# Design review: a minibinder for nucleoside 2-deoxyribosyltransferase

The target is nucleoside 2-deoxyribosyltransferase from Paenibacillus larvae, and the sequence here may be one domain of it. The site is a largely helical surface bordered by loops.

Target sequence: MLPCLVVMAETGPFPQGFHGQLAMTLQECGYKASSLLIESNGSFEKINEQEPESAFIKDQMEQAELVLFDFTLPSPNSYYSAGLARGLGCKTVYSIREGELAESPSWVRRNSPMVWSSPEDFLELLQEKLHLLEEEEDAVQSV

Starting binder, 63 residues: SALKKMYDLLADLIYLAVKYSKNPEKTFKFADSFKKSVVESSEKGKSPDGPKKEAEKFIKENR

Structure prediction before any mutation:
């Protein structure tokens, strides 16, 4: 399974059990989920919540095949981490709840986020996004 | 809003600093310092112009 780093709020817009469902959805797509900012009842590996140093975050991102960001409840660490991931050339997927999109920073809106309306919709959009990414990789290799 | 501007500033300048870095260790130490100074300015109700100028200087000098 490919490592996936998940960056999203520990609490907030997601119901209990969502992080377990997210982990299962990622696993069905071939990813082993971990988190920078999540404490979960599921199979997520929790990253230390103490003031993260950029070197520690870099090491986590370099091991990850995918970094998944949700910006519904943002923090300075979320945007710092997003800039870091982009600079390192990580493969990333952004997400945000529909109601929060209009008031979000331009960074999120400029990066083609998955705009979700419900936790179930989040998971469906994620599966579609990951399938599209896999198809793009296969097409490049076939050329 | 001021929070949206802070978030954009953090993401944009960290991205540029890391993407064009010729010295990763120095760049990551800068990134930690930059995050702290921007957050501190925001918490004190101060403009982030000082931290922003320092970041732009760093990026130019360390490309």
């Amino acid at each position: 399974m490919l490592p996936c780093l998940v960056v999203m709020a520990e609490t907030g817009p997601f119901p209990q059990g969502f992080h377990g469902q997210l982990a299962m959805t990622l696993q069905e797509c071939g990813y082993k989920a971990s988190s920078l900012l999540i404490e979960s009842n599921g199979s997520f590996e929790k990253i230390n919540e103490q003031e993260p140093e950029s070197a520690f975050i870099k090491d986590q991102m370099e091991q990850a095949e995918l970094v998944l960001f949700d910006f519904t409840l943002p923090s300075p660490n979320s945007y710092y981490s997003a800039g870091l991931a982009r600079g390192l050339g990580c493969k990333t997927v952004y997400s945000i709840r529909e109601g929060e999109l209009a008031e979000s920073p331009s960074w999120v809106r400029r990066n083609s986020p998955m705009v979700w309306s419900s936790p179930e919709d989040f998971l469906e959009l994620l599966q579609e996004k990951l399938h599209l990414l896999e198809e793009e990789e296969d097409a490049v290799q076939s050329v | 809003s001021a929070l949206k501007k802070m978030y954009d500033l953090l993401a944009d300048l960290i991205y540029l600093a890391v993407k064009y870095s010729k010295n990763p260790e120095k760049t990551f130490k800068f990134a930690d310092s930059f995050k702290k100074s921007v957050v501190e300015s925001s918490e004190k109700g101060k403009s982030p112009d000082g931290p922003k100028k320092e970041a732009e200087k760093f990026i130019k000098e360390n490309r």

Helix 1 of the binder lies along target P74 to L88 and reaches a neighbouring segment, E103 to R110. Helix 2 meets target S54, K58, P76, N77, Y80 and L84. All structures and binding effects here are model predictions, and experiments might show otherwise.

Each step modifies the baseline, meaning the best design so far. Substitutions always refer to binder residues.

## Helix 1 and the target loops

Step 1 combines D8->I, Y15->S, K29->T and K35->M. Binder D8 hydrogen-bonds to target S106 and the W107 backbone, while Y15 covers target G83, R86, G87 and W107. K29 grazes target S54, and K35 hydrogen-bonds to target N77. Computed against the baseline, the set is strongly negative for binding. I8 rests on target Y79 and P105 without hydrogen bonds, S15 reaches only G83 and R86, and M35 lies on P76 and Y80. Losing polar bonds and a broad aromatic contact together probably explains the drop.

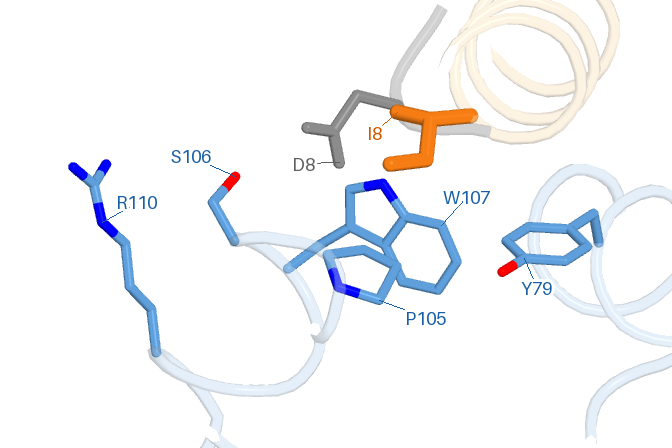
D8->I beside target S106 and W107, with the old side chain gray, the new one orange and target residues blue. Throughout, dashed lines are the polar contacts of just the one model drawn; the description keeps to bonds found in a majority of the models.

Step 2 pairs D8->E, at the aspartate bonded to target S106 and W107, with V18->Y, at a valine resting on target G87 and L88. The variant is predicted to bind less strongly than the baseline. Y18 adds target L84, but E8 loses the hydrogen bonds, and binder D12 and Y15 come off target W107. The loop may need aspartate's short reach as well as its charge.

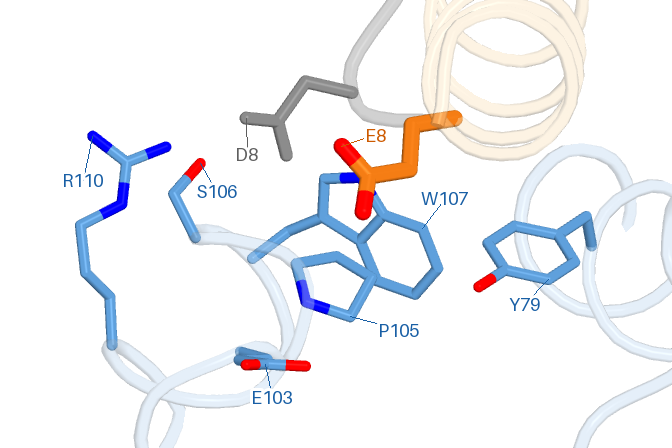
D8->E with target Y79, P105, S106 and W107.

Step 3 makes Y7->K and L10->F. Binder Y7 nestles among target P74, S75, P76, Y79 and P105, and L10 touches P76. The pair is expected to weaken the complex greatly. No reliable binding arrangement emerges, so new contacts cannot be described. A flexible, charged lysine may be a poor replacement for a ring lying against prolines, though the bulkier F10 could also contribute.

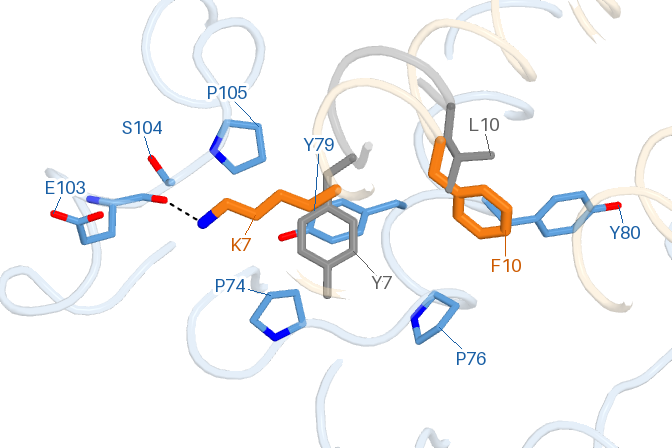
Y7->K and L10->F with target P74, P76, Y79 and P105.

Step 4 brings Y7->R, D8->Q, F28->L and K36->Y. Binder Y7 and D8 both meet target P105, F28 contacts target S54, K58 and L84, and K36 brushes target E51. Predicted affinity turns out far lower. The binder's placement is again too uncertain for contacts to explain the result, although disturbing both loop-facing positions is a plausible cause.

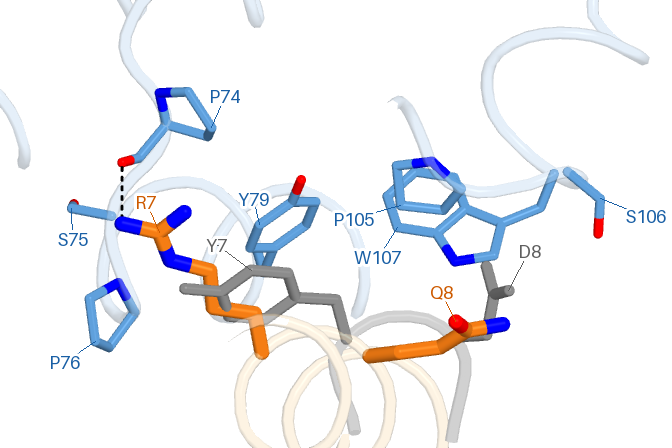
Y7->R and D8->Q with target P76, Y79, P105 and S106.

## The target helix around Y79 and Y80

Step 5 introduces L10->N and A11->G. Binder L10 sits on target P76, and A11 fits against target Y79 and W107. Modelled affinity is sharply down. Both new residues only skim the surface, and salt bridges gained from binder D12 to target R86 and binder K35 to target E51 do not compensate. Lost nonpolar packing is a likely cause, and glycine may also loosen the helix.

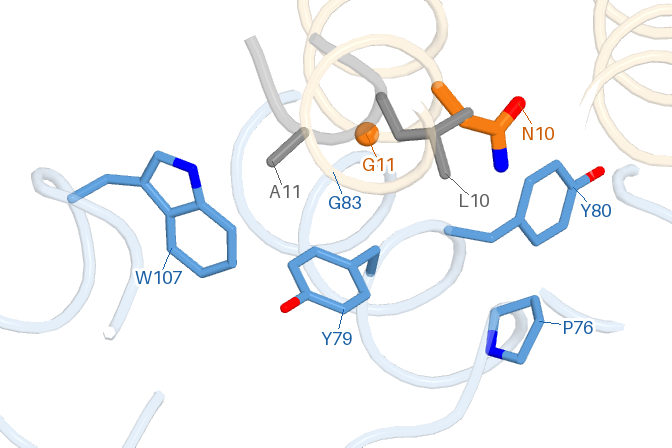
L10->N and A11->G with target P76, Y79, Y80 and W107.

Step 6 combines L10->R, at the contact with target P76, and V18->Y, at the contact with target G87 and L88. Carrying both, the binder is severely impaired in predicted binding. There is no dependable structure to interpret. V18->Y also appears in the milder loss of step 2, which casts suspicion on placing a charge at position 10 without proving it responsible.

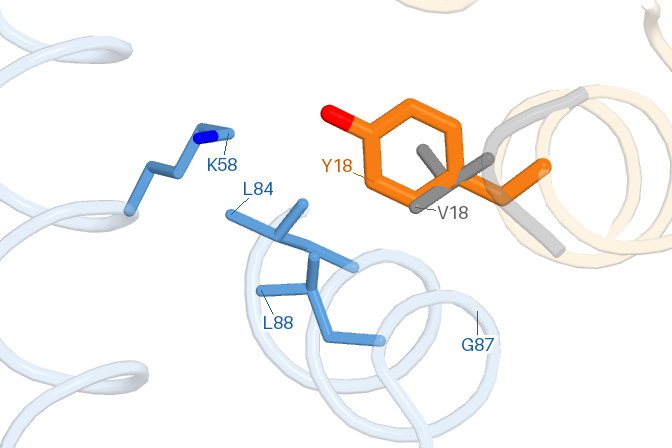
V18->Y with target K58, L84, G87 and L88.

Step 7 makes D8->I, I14->V, Y15->F and K35->R. Binder D8 bonds to the target's S106 region, I14 covers target Y80, G83 and L84, Y15 spans target G83, R86, G87 and W107, and K35 bonds to target N77. The computed effect on binding is negative. V14 keeps its partners, and R35 keeps N77 while adding a salt bridge to target E53. However, I8 hardly reaches the target, and F15 retains only R86 and G87. Those losses appear to outweigh the new charge pair.

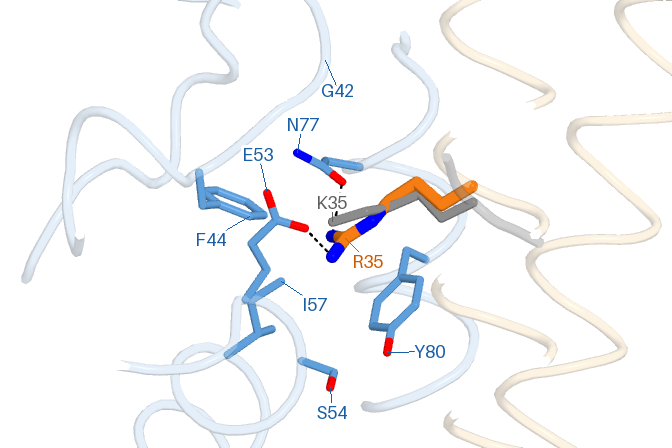
K35->R with target E53, N77 and Y80, the old binder overlaid on the new pose.

Step 8 pairs D12->A with F28->V. Binder D12 touches target W107 and forms a salt bridge with R110, while F28 lies against target S54, K58 and L84. In the prediction, this variant binds less strongly than the baseline. A12 loses the salt bridge and only grazes W107, and V28 makes glancing contact with target S54 and Y80. Both side chains seem too short for their surroundings.

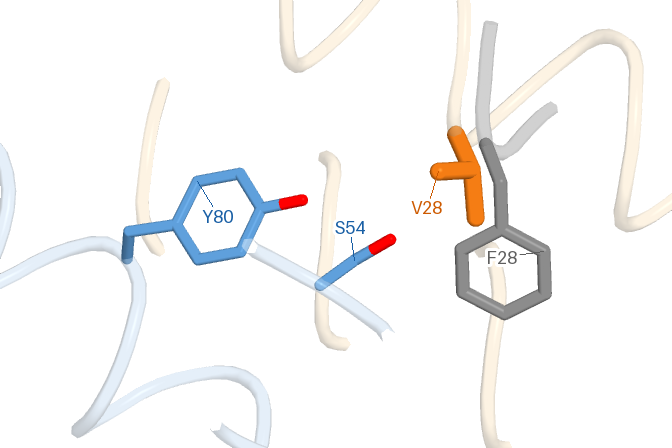
F28->V with target S54 and Y80, the old binder overlaid on the new pose.

Step 9 introduces Y7->S and A11->S. Binder Y7 lies among the target's prolines and Y79, and A11 meets target Y79 and W107. These substitutions are expected to weaken the complex substantially. S7 keeps only Y79, S11 keeps only W107, and binder K4 and D8 lose target P105. Small, polar serine probably cannot replace the surface of the tyrosine ring, though its effect is not separated from that at position 11.

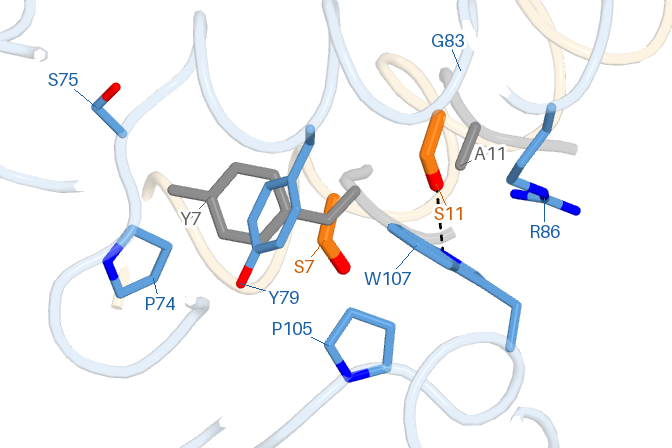
Y7->S and A11->S with target P74, Y79, P105 and W107.

Step 10 makes I14->T and S42->Y. Binder I14 covers target Y80, G83 and L84, whereas S42 has no lasting target contact. Predicted affinity turns out higher, and both substitutions enter the baseline. T14, branched like isoleucine but smaller and more polar, keeps the same partners. Y42 stays off the target, and binder D32 loses its hydrogen bond to target Y80. The contacts do not explain the gain, and neither substitution can be credited alone.

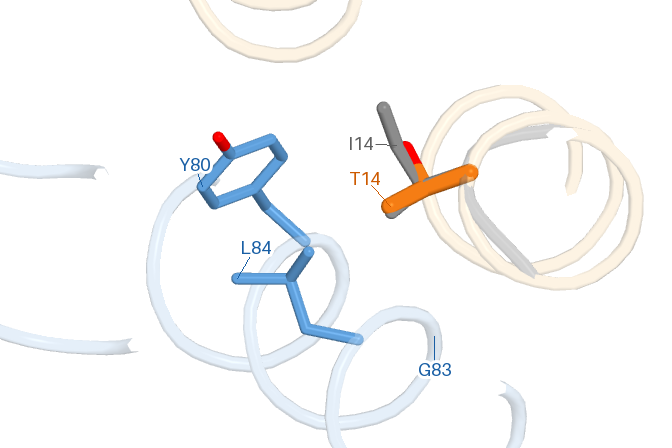
I14->T with target Y80, G83 and L84.

## The charged borders at target K58 and R110

Step 11 combines T14->I, V18->E, Y42->V and R63->Q. Binder T14 rests on target Y80, G83 and L84, and V18 on G87 and L88, while Y42 and R63 have no persistent target partner. Modelled affinity is down. I14 keeps the same contacts, and V42 and Q63 remain unengaged. E18 gains a salt bridge to target K58, but binder F28 loses K58, and binder D12 loses target W107 and R110. The new charge pair may come at the expense of more useful contacts.

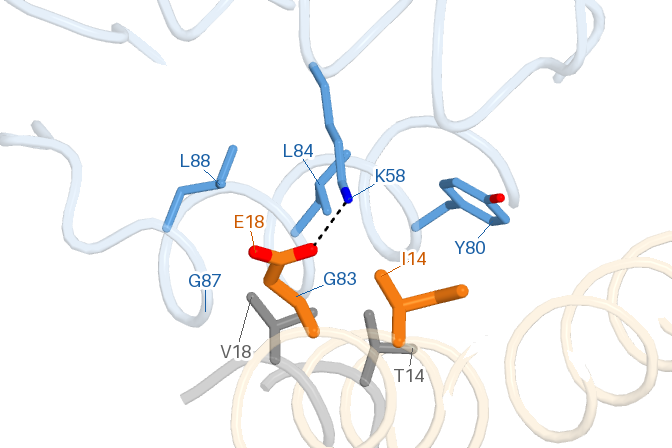
V18->E and T14->I with target K58, Y80, L84 and L88.

Step 12 brings D12->E, V38->L, E43->K and F58->Y. Of these binder residues, only D12 consistently touches the target, at W107 and R110. With this set, the binder is improved in predicted binding, and all four substitutions are carried forward. E12 preserves the W107 contact and the R110 salt bridge, the other three stay off the target, and binder L10 gains target Y80. The longer acid may reach R110 more comfortably, or the other changes may adjust the binder's own fold.

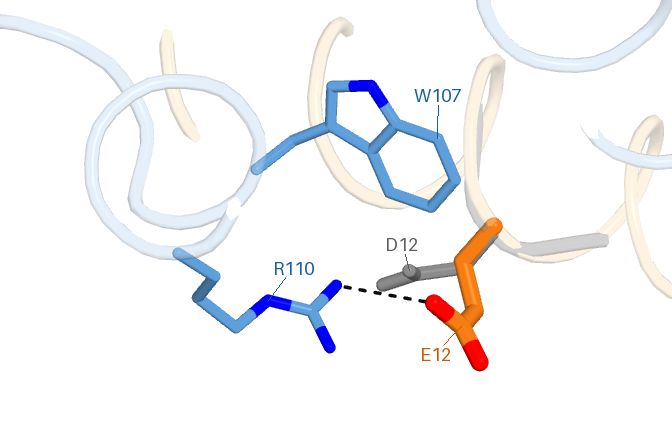
D12->E with target W107 and R110.

## The proline patch and the surface facing binder F28

Step 13 pairs Y7->Q with F28->D. Binder Y7 occupies the patch formed by target P74, P76 and P105, and in this baseline F28 lies on target K58, L84 and L88. Computed against the baseline, the pair is negative for binding. Q7 touches target F44, Y79 and P105 but leaves P74 to P76, and D28 meets only target A55. Binder D8 also loses a hydrogen bond to target S106. Reduced nonpolar coverage is a plausible cause.

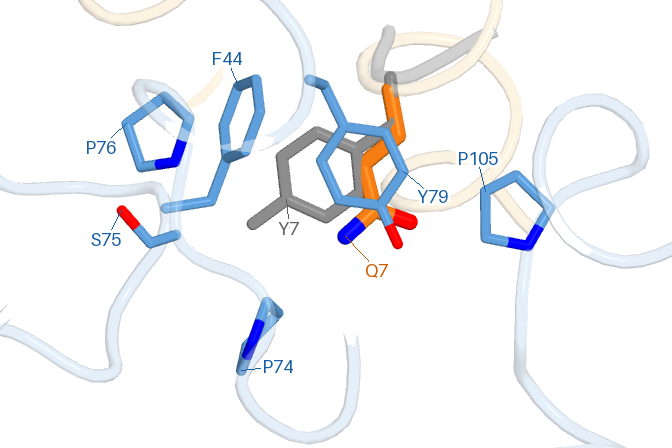
Y7->Q with target F44, P76, Y79 and P105.

Step 14 makes Y7->L, V18->Y, F28->D and Y42->L. Binder Y7 covers the proline patch, V18 touches target G87 and L88, F28 meets target K58, L84 and L88, and Y42 has no regular partner. The variant is predicted to bind about as strongly as the baseline, which stays in place. L7 retains target P74, P76, Y79 and P105. Y18 reaches target K58, L84 and G87, D28 now forms a salt bridge with K58, and L42 finds target F44. Leucine seems a workable stand-in for the ring here, although the added contacts could be masking a cost.

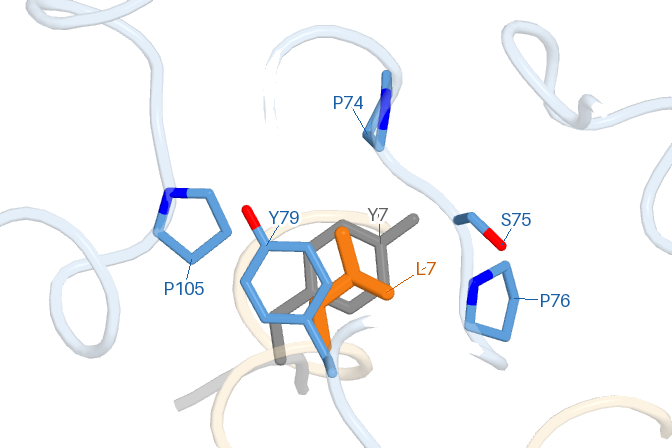
Y7->L with target P74, P76, Y79 and P105.

Step 15 introduces A11->P, where alanine meets target Y79 and W107, and F28->N, where the ring spans target K58, L84 and L88. The pair is expected to weaken the complex. P11 keeps both partners, while N28 holds only K58. Leaving the two leucines may matter, as may the strain of a proline within helix 1.

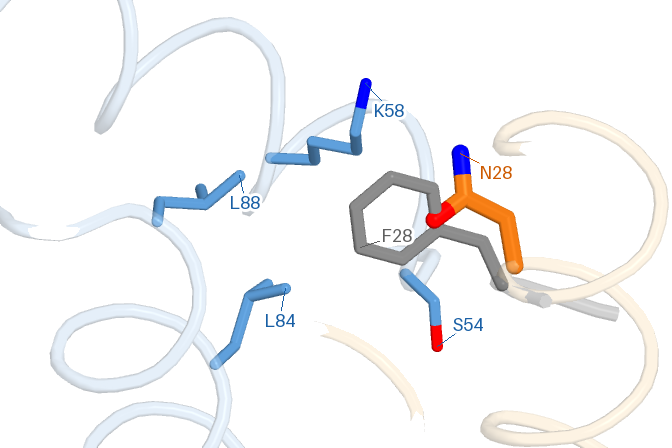
F28->N with target S54, K58, L84 and L88.

Step 16 combines L10->A and F28->H. Binder L10 now touches target P76 and Y80, and F28 still lies on target K58, L84 and L88. Computed affinity turns out lower. A10 only brushes target Y79 and Y80. H28 hydrogen-bonds to target S54 and touches A55 and K58, but leaves both leucines. The added polar bond apparently does not repay the hydrophobic packing lost at the two positions.

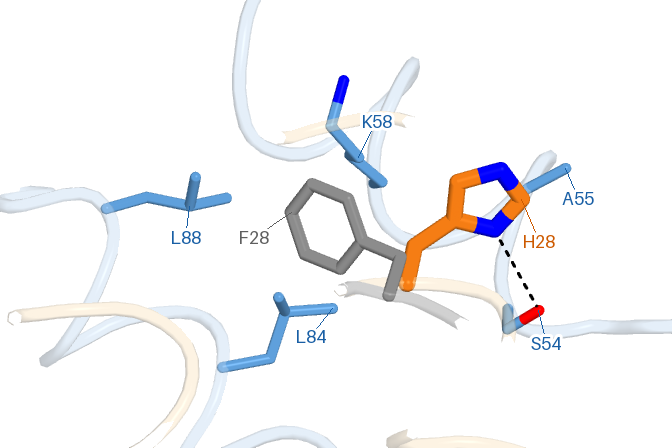
F28->H with target S54, A55, K58, L84 and L88.

## The whole interface

The best design comes from step 12. It carries I14->T, S42->Y, D12->E, V38->L, E43->K and F58->Y, has a confidently modelled interface, and is predicted to bind better than the start.

Final binder: SALKKMYDLLAELTYLAVKYSKNPEKTFKFADSFKKSLVESYKKGKSPDGPKKEAEKYIKENR

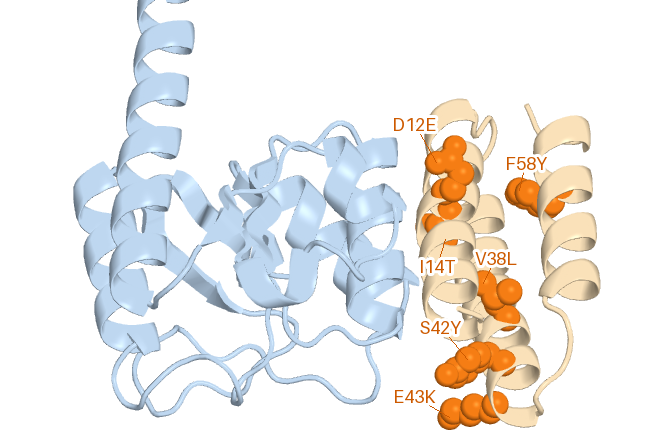
The final complex, with the target pale blue, the binder pale orange and side chains that differ from the start as orange spheres.

The predictions favor a binder that covers the target's nonpolar surface and anchors its edge with well-placed acids. Every step changes several residues, so preferences at single positions remain inferences.

On helix 1, they favor tyrosine, or possibly leucine, at 7 for the proline patch, leucine at 10, and a small alanine at 11 against target Y79 and W107. Aspartate at 8 supplies the hydrogen bonds to target S106 and W107, and an acid at 12 pairs with target R110. Threonine at 14, tyrosine at 15 and valine at 18 follow the target helix. On helix 2, the favored design has phenylalanine at 28 against target K58, L84 and L88, and lysine at 35 bonded to target N77.

The predictions disfavor sets that put charged or small polar residues at 7, replace D8 or L10, place glycine, serine or proline at 11, or remove F28 without compensating contacts. They also give no reason to trade existing packing or loop hydrogen bonds for an extra salt bridge at the rim.